# Side-chain swaps in a minibinder against ribosomal silencing factor RsfS

The target is RsfS from Gammaproteobacteria, a factor that binds the large ribosomal subunit and blocks subunit joining.

Target sequence: MQGTQLVEFITEQLEDMKAKDIVVLDVAKLSPMADKIIVCTGTSSRHCRAVANSLLVEAKKAQMPPLGIEGLKEGGWVLLDMNEIIVHVMDQEHRDLFRLEQLWGGDSKHLNN

The site spans strand residues, including I37, E70, W77, L79 and H88, a largely helical stretch from E93 to L103, and loop residues such as L30 and G71.

Starting binder, 69 residues: MKLSLINFLKMSPEEIKEAIKSAPPEEVKEFRGKLRGAKVLLELIKENGGIDPRQERIEEIVEFVLSQQ

Folding the sequences together gives this model.
């Protein structure tokens, strides 16, 4: 599973877990480590952990185990390294630090804003 | 105090260095991994319109922590 299919797989799992404000960012020109970053928001550290853990489980079932996962115990900001895609699951406070909406002038592919 | 960018925004370099030294090594490793991911986000923001003073401060903290090996 690659490229667009992997993005769709990940975003579907995040949507199923009710993650908010899901965005897909193209970073291939900026990083040798990844082609894309996906960022989403959980409503609490418990919700972020649940979202991240669900993605971990489903990725393993699809024979695409993440290369790494960071911050799962704490939960307020979890990173999953899915090789060509890096996934950030953040609570609102961490999400707000980056002000990502400036990248698209206020419009985005958010599911809920 | 836990390792967090939010807390570090309120701290001096000396306080950040001490917090890292005092934290469990596994927590430091996870935090550094997240900061490497955040660095890419910040680079994207800079390429697409520049960063504001708070984002500049976050970038400074990220670079400082990652340089402390």
């Amino acid at each position: 599973m690659q490229g667009t299919q992997l993005v769709e797989f990940i975003t579907e799992q995040l949507e199923d877990m009710k993650a908010k404000d899901i965005v897909v960012l193209d970073v291939a020109k900026l990083s040798p480590m990844a082609d894309k970053i996906i960022v989403c928001t959980g409503t609490s550290s418990r919700h972020c952990r649940a979202v991240a853990n669900s993605l971990l489980v489903e990725a393993k079932k699809a024979q695409m185990p993440p290369l790494g996962i960071e911050g799962l115990k704490e939960g307020g900001w979890v990173l999953l390294d899915m090789n060509e895609i890096i996934v950030h699951v953040m609570d609102q406070e961490h999400r707000d630090l980056f002000r990502l909406e400036q990248l698209w002038g206020g419009d985005s592919k958010h599911l809920n804003n | 105090m836990k390792l967090s960018l939010i807390n570090f925004l309120k701290m001096s370099p000396e306080e950040i260095k001490e917090a890292i030294k005092s934290a469990p090594p596994e927590e430091v490793k996870e935090f550094r991994g997240k900061l490497r991911g955040a660095k890419v986000l910040l680079e994207l923001i800079k390429e697409n319109g520049g960063i504001d003073p708070r984002q500049e401060r976050i970038e400074e903290i990220v670079e400082f922590v990652l340089s402390q090996q």

Binder helix 3 lies across the site, with further contacts from helix 1, helix 4 and the loop preceding helix 4. All structures and effects are computed, with each effect obtained by comparing predicted interfaces, and none is measured. Every swap is in the binder, and each variant is compared with the baseline, the best design up to that point.

## A38M + E47K

With A38M + E47K in helix 3, predicted affinity falls sharply. M38 meets target W77 and F98 as alanine did, and K47 stays against target L30. However, binder L42 and I45 both lose target F98, while binder L5 shifts from target L97 to F98. The larger methionine may crowd this aromatic patch, although the charge reversal at 47 could also contribute.

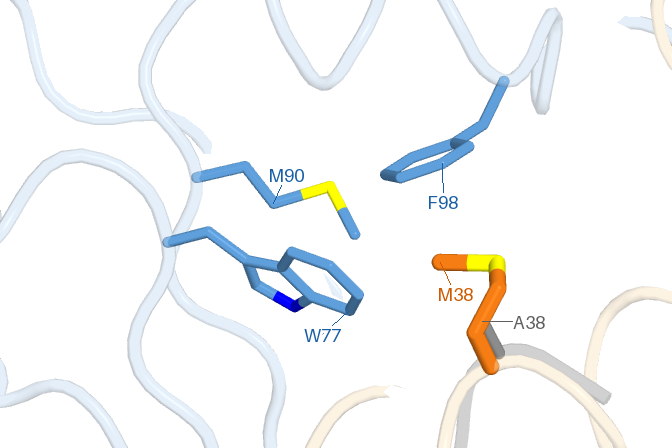
A38M (old side chain gray, new orange) with target W77, M90 and F98 (blue). Throughout, dashed lines are the polar contacts of just the one model drawn; the discussion ignores those that don't recur across predictions.

## A38V + E43V + N48F

The A38V + E43V + N48F variant is far less likely to bind, by the model. V38 adds target H88 to its neighbors, V43 moves closer to target L30, and loop residue 48 trades target L103 for L30. Meanwhile, binder G50 and Q55 lose their hydrogen bonds to target Q102. The added nonpolar contact apparently does not compensate, but no single swap can be blamed.

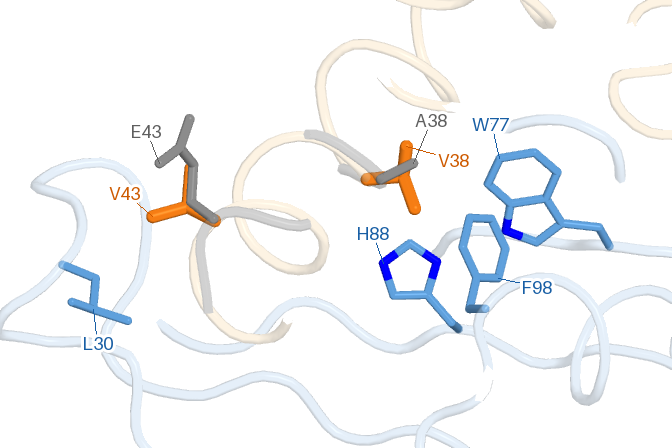
A38V and E43V with target L30, W77, H88 and F98.

## K34Y

K34Y, in helix 3, is predicted to be highly damaging. Lysine lies along target E70 and W77 and hydrogen-bonds to the W77 backbone. Tyrosine keeps both neighbors and reaches target L79, but loses that bond. Binder L35 also loses target W77, suggesting that the rigid ring disturbs the local fit.

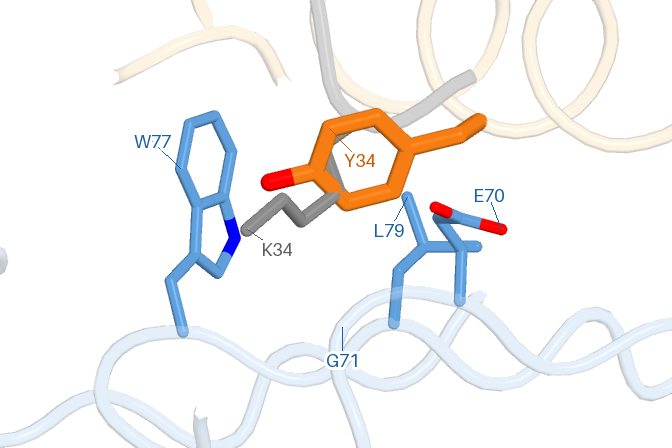
K34Y with target E70, G71, W77 and L79.

## I6P

I6P gives a better predicted binder and becomes the baseline. Proline touches the same target residues as isoleucine, E93, H94 and L97, so the contacts do not explain the gain. Proline often suits the first turn of a helix and may steady the start of helix 1.

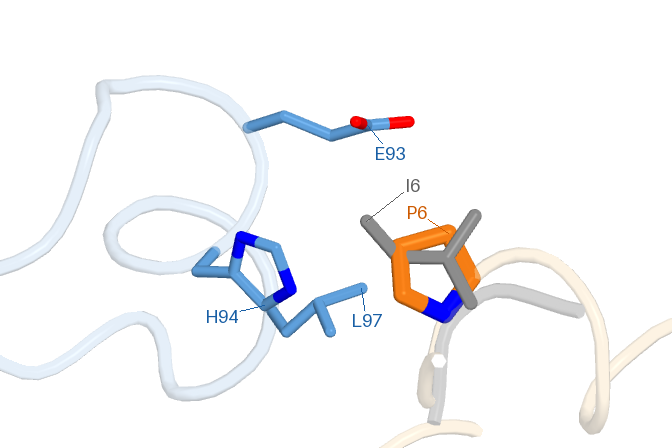
I6P with target E93, H94 and L97.

## L35K

L35K is far inferior by the score. The helix 3 leucine rests against target W77, whereas the lysine variant has no reliably predicted binding arrangement. Its contacts therefore cannot be read, though a charge is plausibly a poor replacement for a nonpolar group beside the indole ring.

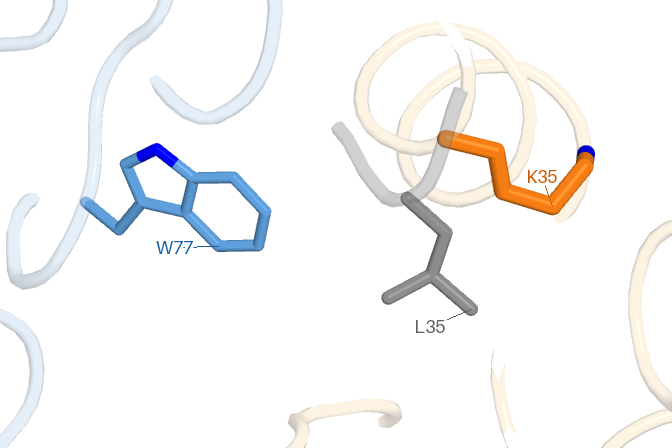
L35K with target W77.

## K34V

Predicted affinity falls with K34V. Valine still touches target E70 and W77 but loses G71, and it has no side-chain donor for the W77 backbone. Binder E30 gains a hydrogen bond to the target G71 backbone, which is apparently not enough. As with tyrosine, the loss points to a need for the long, basic side chain.

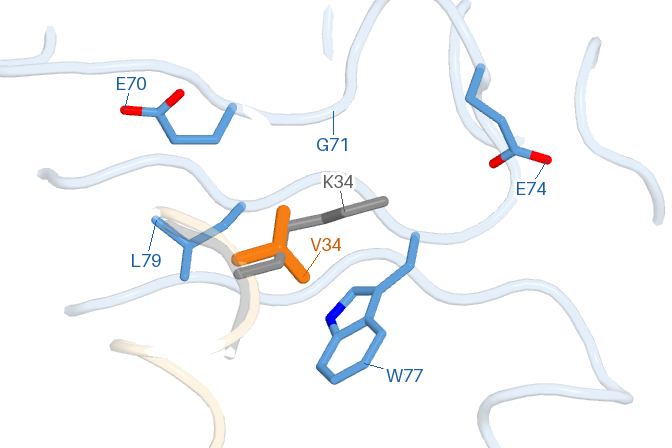
K34V with target E70, G71, E74, W77 and L79.

## L5T

L5T yields a much poorer predicted binder. Leucine in helix 1 fits against target W77 and L97, while the shorter, more polar threonine only grazes these residues and H94. Binder L9 picks up target L97, but the patch probably remains underfilled.

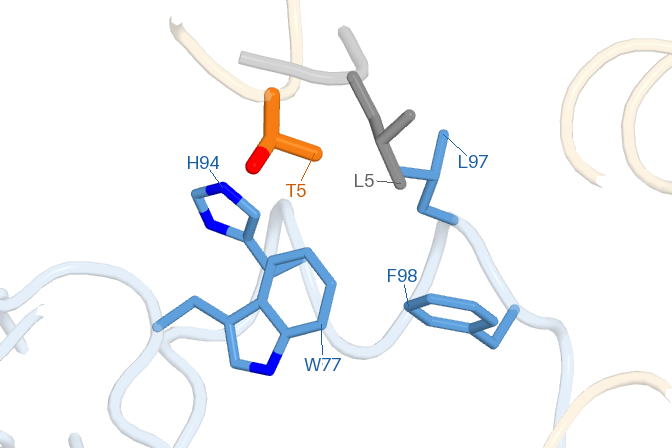
L5T with target W77, H94, L97 and F98.

## L5V + E43I + L44N

Together, L5V + E43I + L44N are predicted to be severely damaging. V5 keeps target L97 but no longer reaches W77, and I43 gains firmer contact with target L30. N44 keeps L30 and exchanges target L25 for V27, placing an amide among nonpolar side chains. Either leucine replacement could explain the loss, and their effects are not separated.

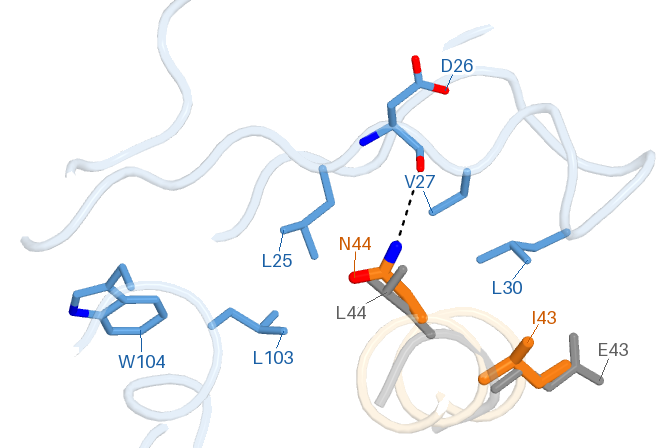
L44N and E43I with target L25, D26, V27, L30, L103 and W104.

## K34F

The model makes K34F much less likely to bind. Phenylalanine retains target E70, G71 and W77 and adds L79, but the bond to the W77 backbone disappears. Binder L35 and A38 both lose contact with target W77. Both aromatic swaps thus seem to disrupt the neighboring fit, which may explain why they cost more than valine.

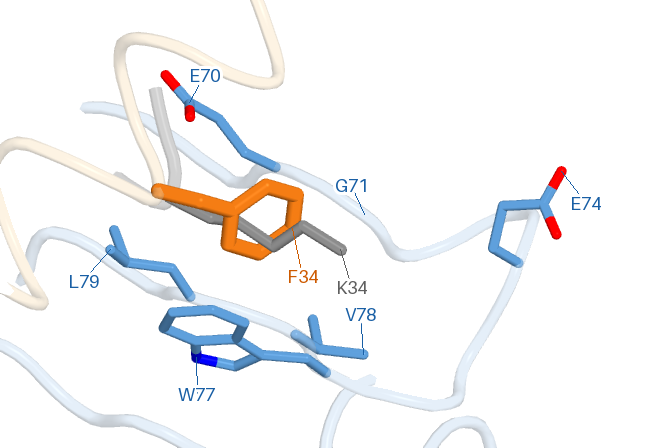
K34F with target E70, G71, E74, W77, V78 and L79.

## K34R + G37S

Predicted affinity rises with K34R + G37S, and both swaps enter the baseline. Arginine preserves the bond to the target W77 backbone and reaches L79, while its own backbone hydrogen-bonds to target E70. At binder position 37, glycine only brushes target L79 and H88, whereas serine hydrogen-bonds to H88. Binder E30 also bonds to the target G71 backbone, and its nearby like charge shifts from target E70 to E74. The added hydrogen bonds plausibly help, but this variant cannot divide the credit.

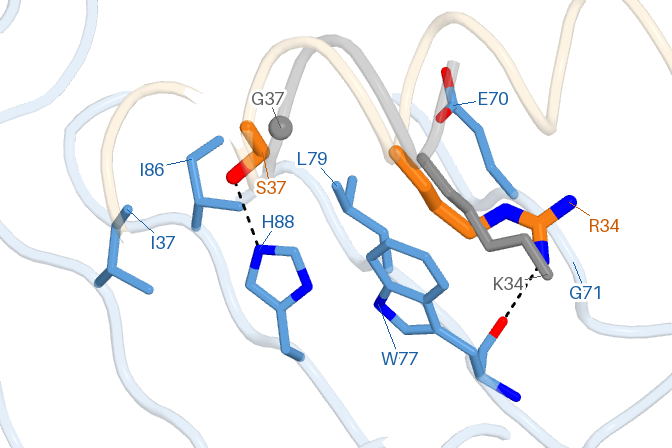
K34R and G37S with target I37, E70, G71, W77, L79, I86 and H88.

## E30N + L35V + V40Y

E30N + L35V + V40Y, all in helix 3, make a far poorer predicted binder. N30 stays near target E70 but loses the G71 backbone bond, and V35 still touches target W77. Y40 leaves target V27 and I37 for L30 and P32, keeping S31. Binder G50 also loses its bond to target Q102. The ring may be too large for the valine's niche, though the other swaps confound this reading.

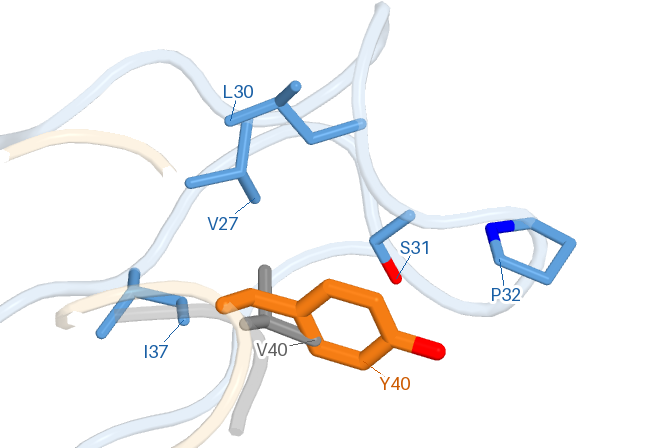
V40Y with target V27, L30, S31, P32 and I37.

## S37N + Q55Y

S37N + Q55Y is markedly inferior by the score. N37 touches target L79 but gives up the hydrogen bond to H88. In helix 4, Y55 keeps bonds to the target F98 backbone and Q102 and adds contact with F98. Binder I51 replaces G50 in bonding to target Q102, and binder L44 exchanges target L103 for V27. The missing H88 bond and the shifted loop are both possible causes.

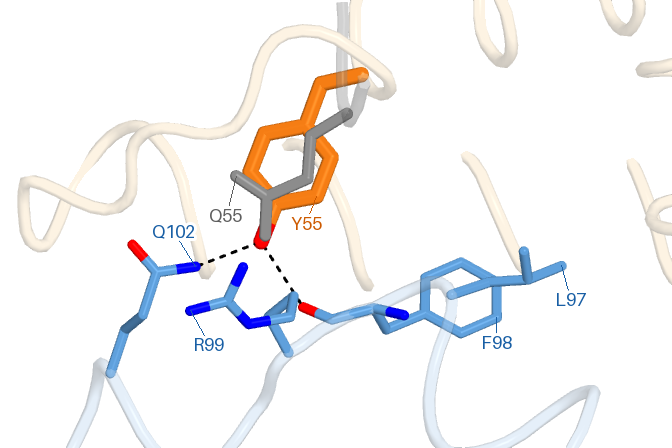
Q55Y with target L97, F98, R99 and Q102.

## R32V + L41I + I51L

R32V + L41I + I51L is predicted to be advantageous, and all three swaps are carried forward. In the baseline, binder L41 touches only target I37, while isoleucine also reaches L25 and H88. Positions 32 and 51 make no consistent target contact before or after. A closer fit of the branched isoleucine against the strands is the simplest inference, although the other swaps may act through the binder's fold.

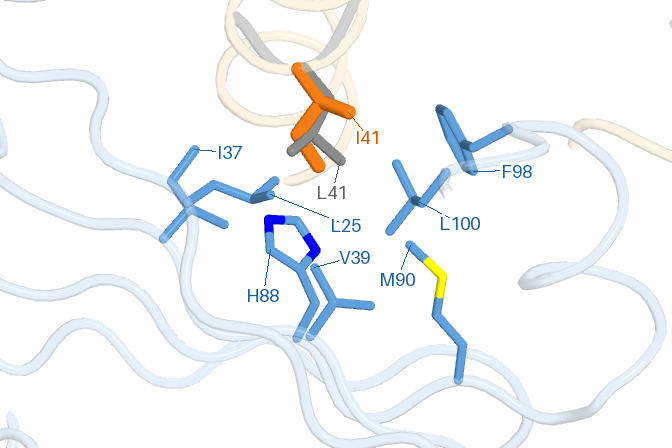
L41I with target L25, I37, V39, H88, M90, F98 and L100.

## E30Y

E30Y lowers predicted affinity. Tyrosine remains against target E70 and removes the like-charge pairing with E74, but loses the hydrogen bond to the G71 backbone. Binder R34 also has less contact with target E70. The glutamate's bond appears to be worth more than relief of the repulsion.

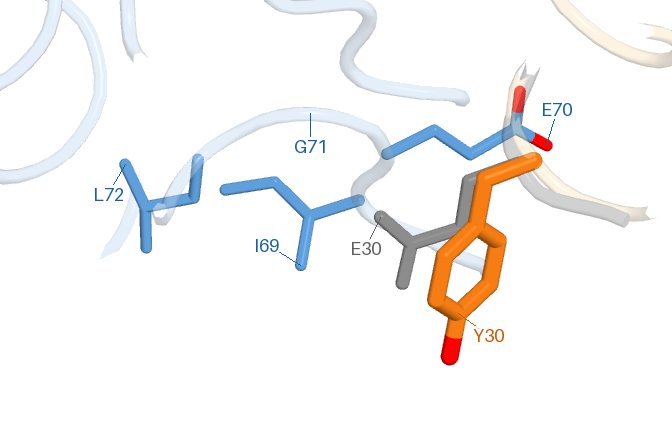
E30Y with target I69, E70, G71 and L72.

## L5Y + I58V

By the model, L5Y + I58V is far less likely to bind. Y5 keeps target W77 and L97 and adds F98, while the shorter V58 in helix 4 nearly loses target L97. Binder I41 also parts from target H88. Crowding at 5, a gap at 58, or both could be responsible.

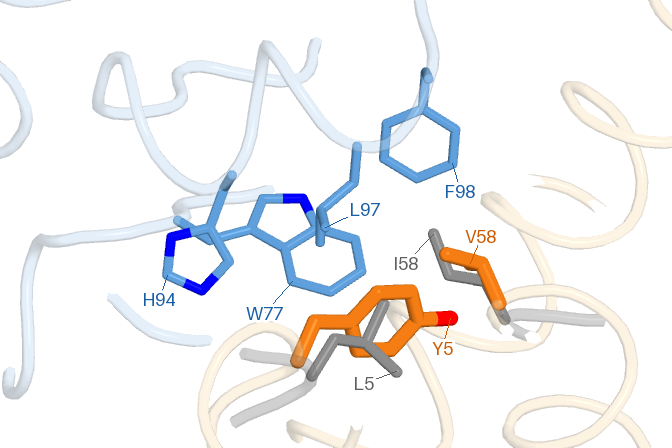
L5Y and I58V with target W77, H94, L97 and F98.

## E30R + G49A

E30R + G49A gives a poorer predicted binder. Arginine might seem suited to target E70 and E74, yet it touches E70 without a salt bridge and loses the G71 bond. The binder R34 backbone also loses its bond to target E70. In the loop, A49 gains target Q102 while binder N48 loses L103. The result agrees with a role for the G71 bond, though G49A may share the cost.

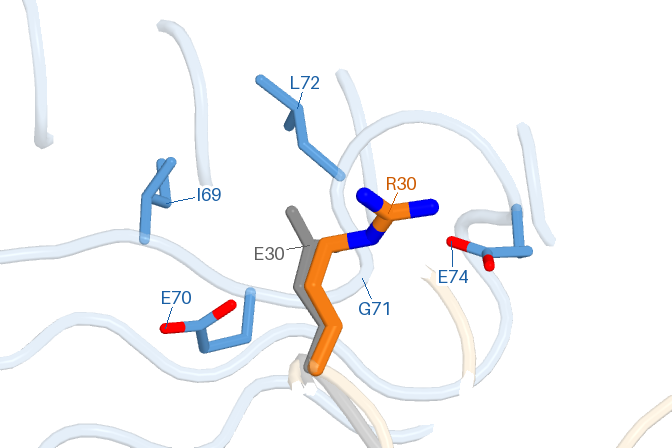
E30R with target I69, E70, G71, L72 and E74.

## R34K

The reversion R34K is predicted to be tolerated, with essentially no change, and the baseline keeps arginine. Lysine loses its contacts with target E70 but retains W77, L79 and the W77 backbone bond. Either basic residue therefore seems to serve. This suggests that G37S supplied much of the earlier paired gain, although the background has since changed.

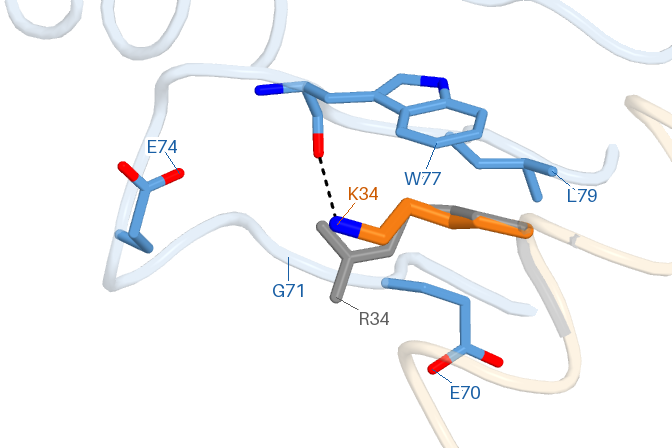
R34K with target E70, G71, E74, W77 and L79.

## E27D + E30Y + E47Q

E27D + E30Y + E47Q is inferior by the score. Binder D27 withdraws from target E74, Y30 again lacks the G71 bond, and Q47 remains at the fringe of target L30. E30Y alone also causes a clear loss and could account for this one. Reducing the negative charge near E74 does not rescue it.

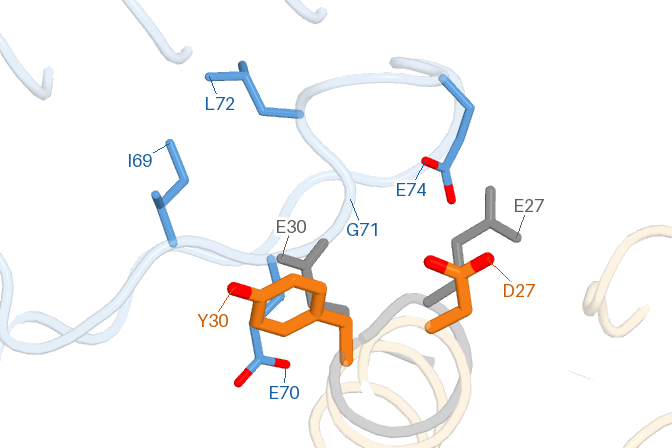
E30Y and E27D with target I69, E70, G71, L72 and E74.

## Final design and target preferences

The best design carries I6P + R32V + K34R + G37S + L41I + I51L. It is a far better predicted binder than the start, with a confidently modelled interface.

Final sequence: MKLSLPNFLKMSPEEIKEAIKSAPPEEVKEFVGRLRSAKVILELIKENGGLDPRQERIEEIVEFVLSQQ

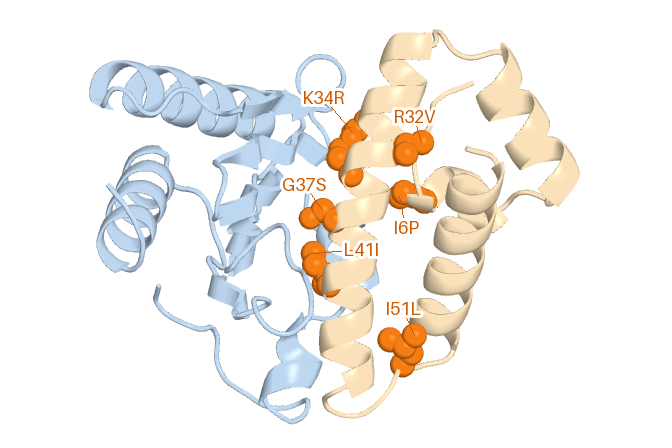
The final complex, with the target pale blue, the binder pale orange and side chains that differ from the start as orange spheres.

The predictions favor closely fitted nonpolar side chains around target W77, L97 and F98: leucine at binder positions 5 and 35, alanine at 38 and isoleucine at 58, with proline at 6 starting helix 1. Binder V40, I41, L44 and I45 extend this surface toward target L25, I37 and L103. The evidence for 38, 40, 41, 44 and 58 comes only from combined swaps, and 45 is not varied.

The favored polar groups are those that make specific hydrogen bonds: arginine or lysine at binder 34 for the target W77 backbone, serine at 37 for H88, and glutamate at 30 for the G71 backbone, despite its acidic neighbors. Binder G50, D52 and Q55 hold the edge formed by target F98, R99 and Q102.

The predictions disfavor aromatic residues or valine at binder 34, a charge at 35, a short polar residue at 5, and replacing E30 for its charge alone. Extra bulk at 38 or 40 is also suspect, since added contacts repeatedly accompany lower predicted affinity when existing ones are displaced.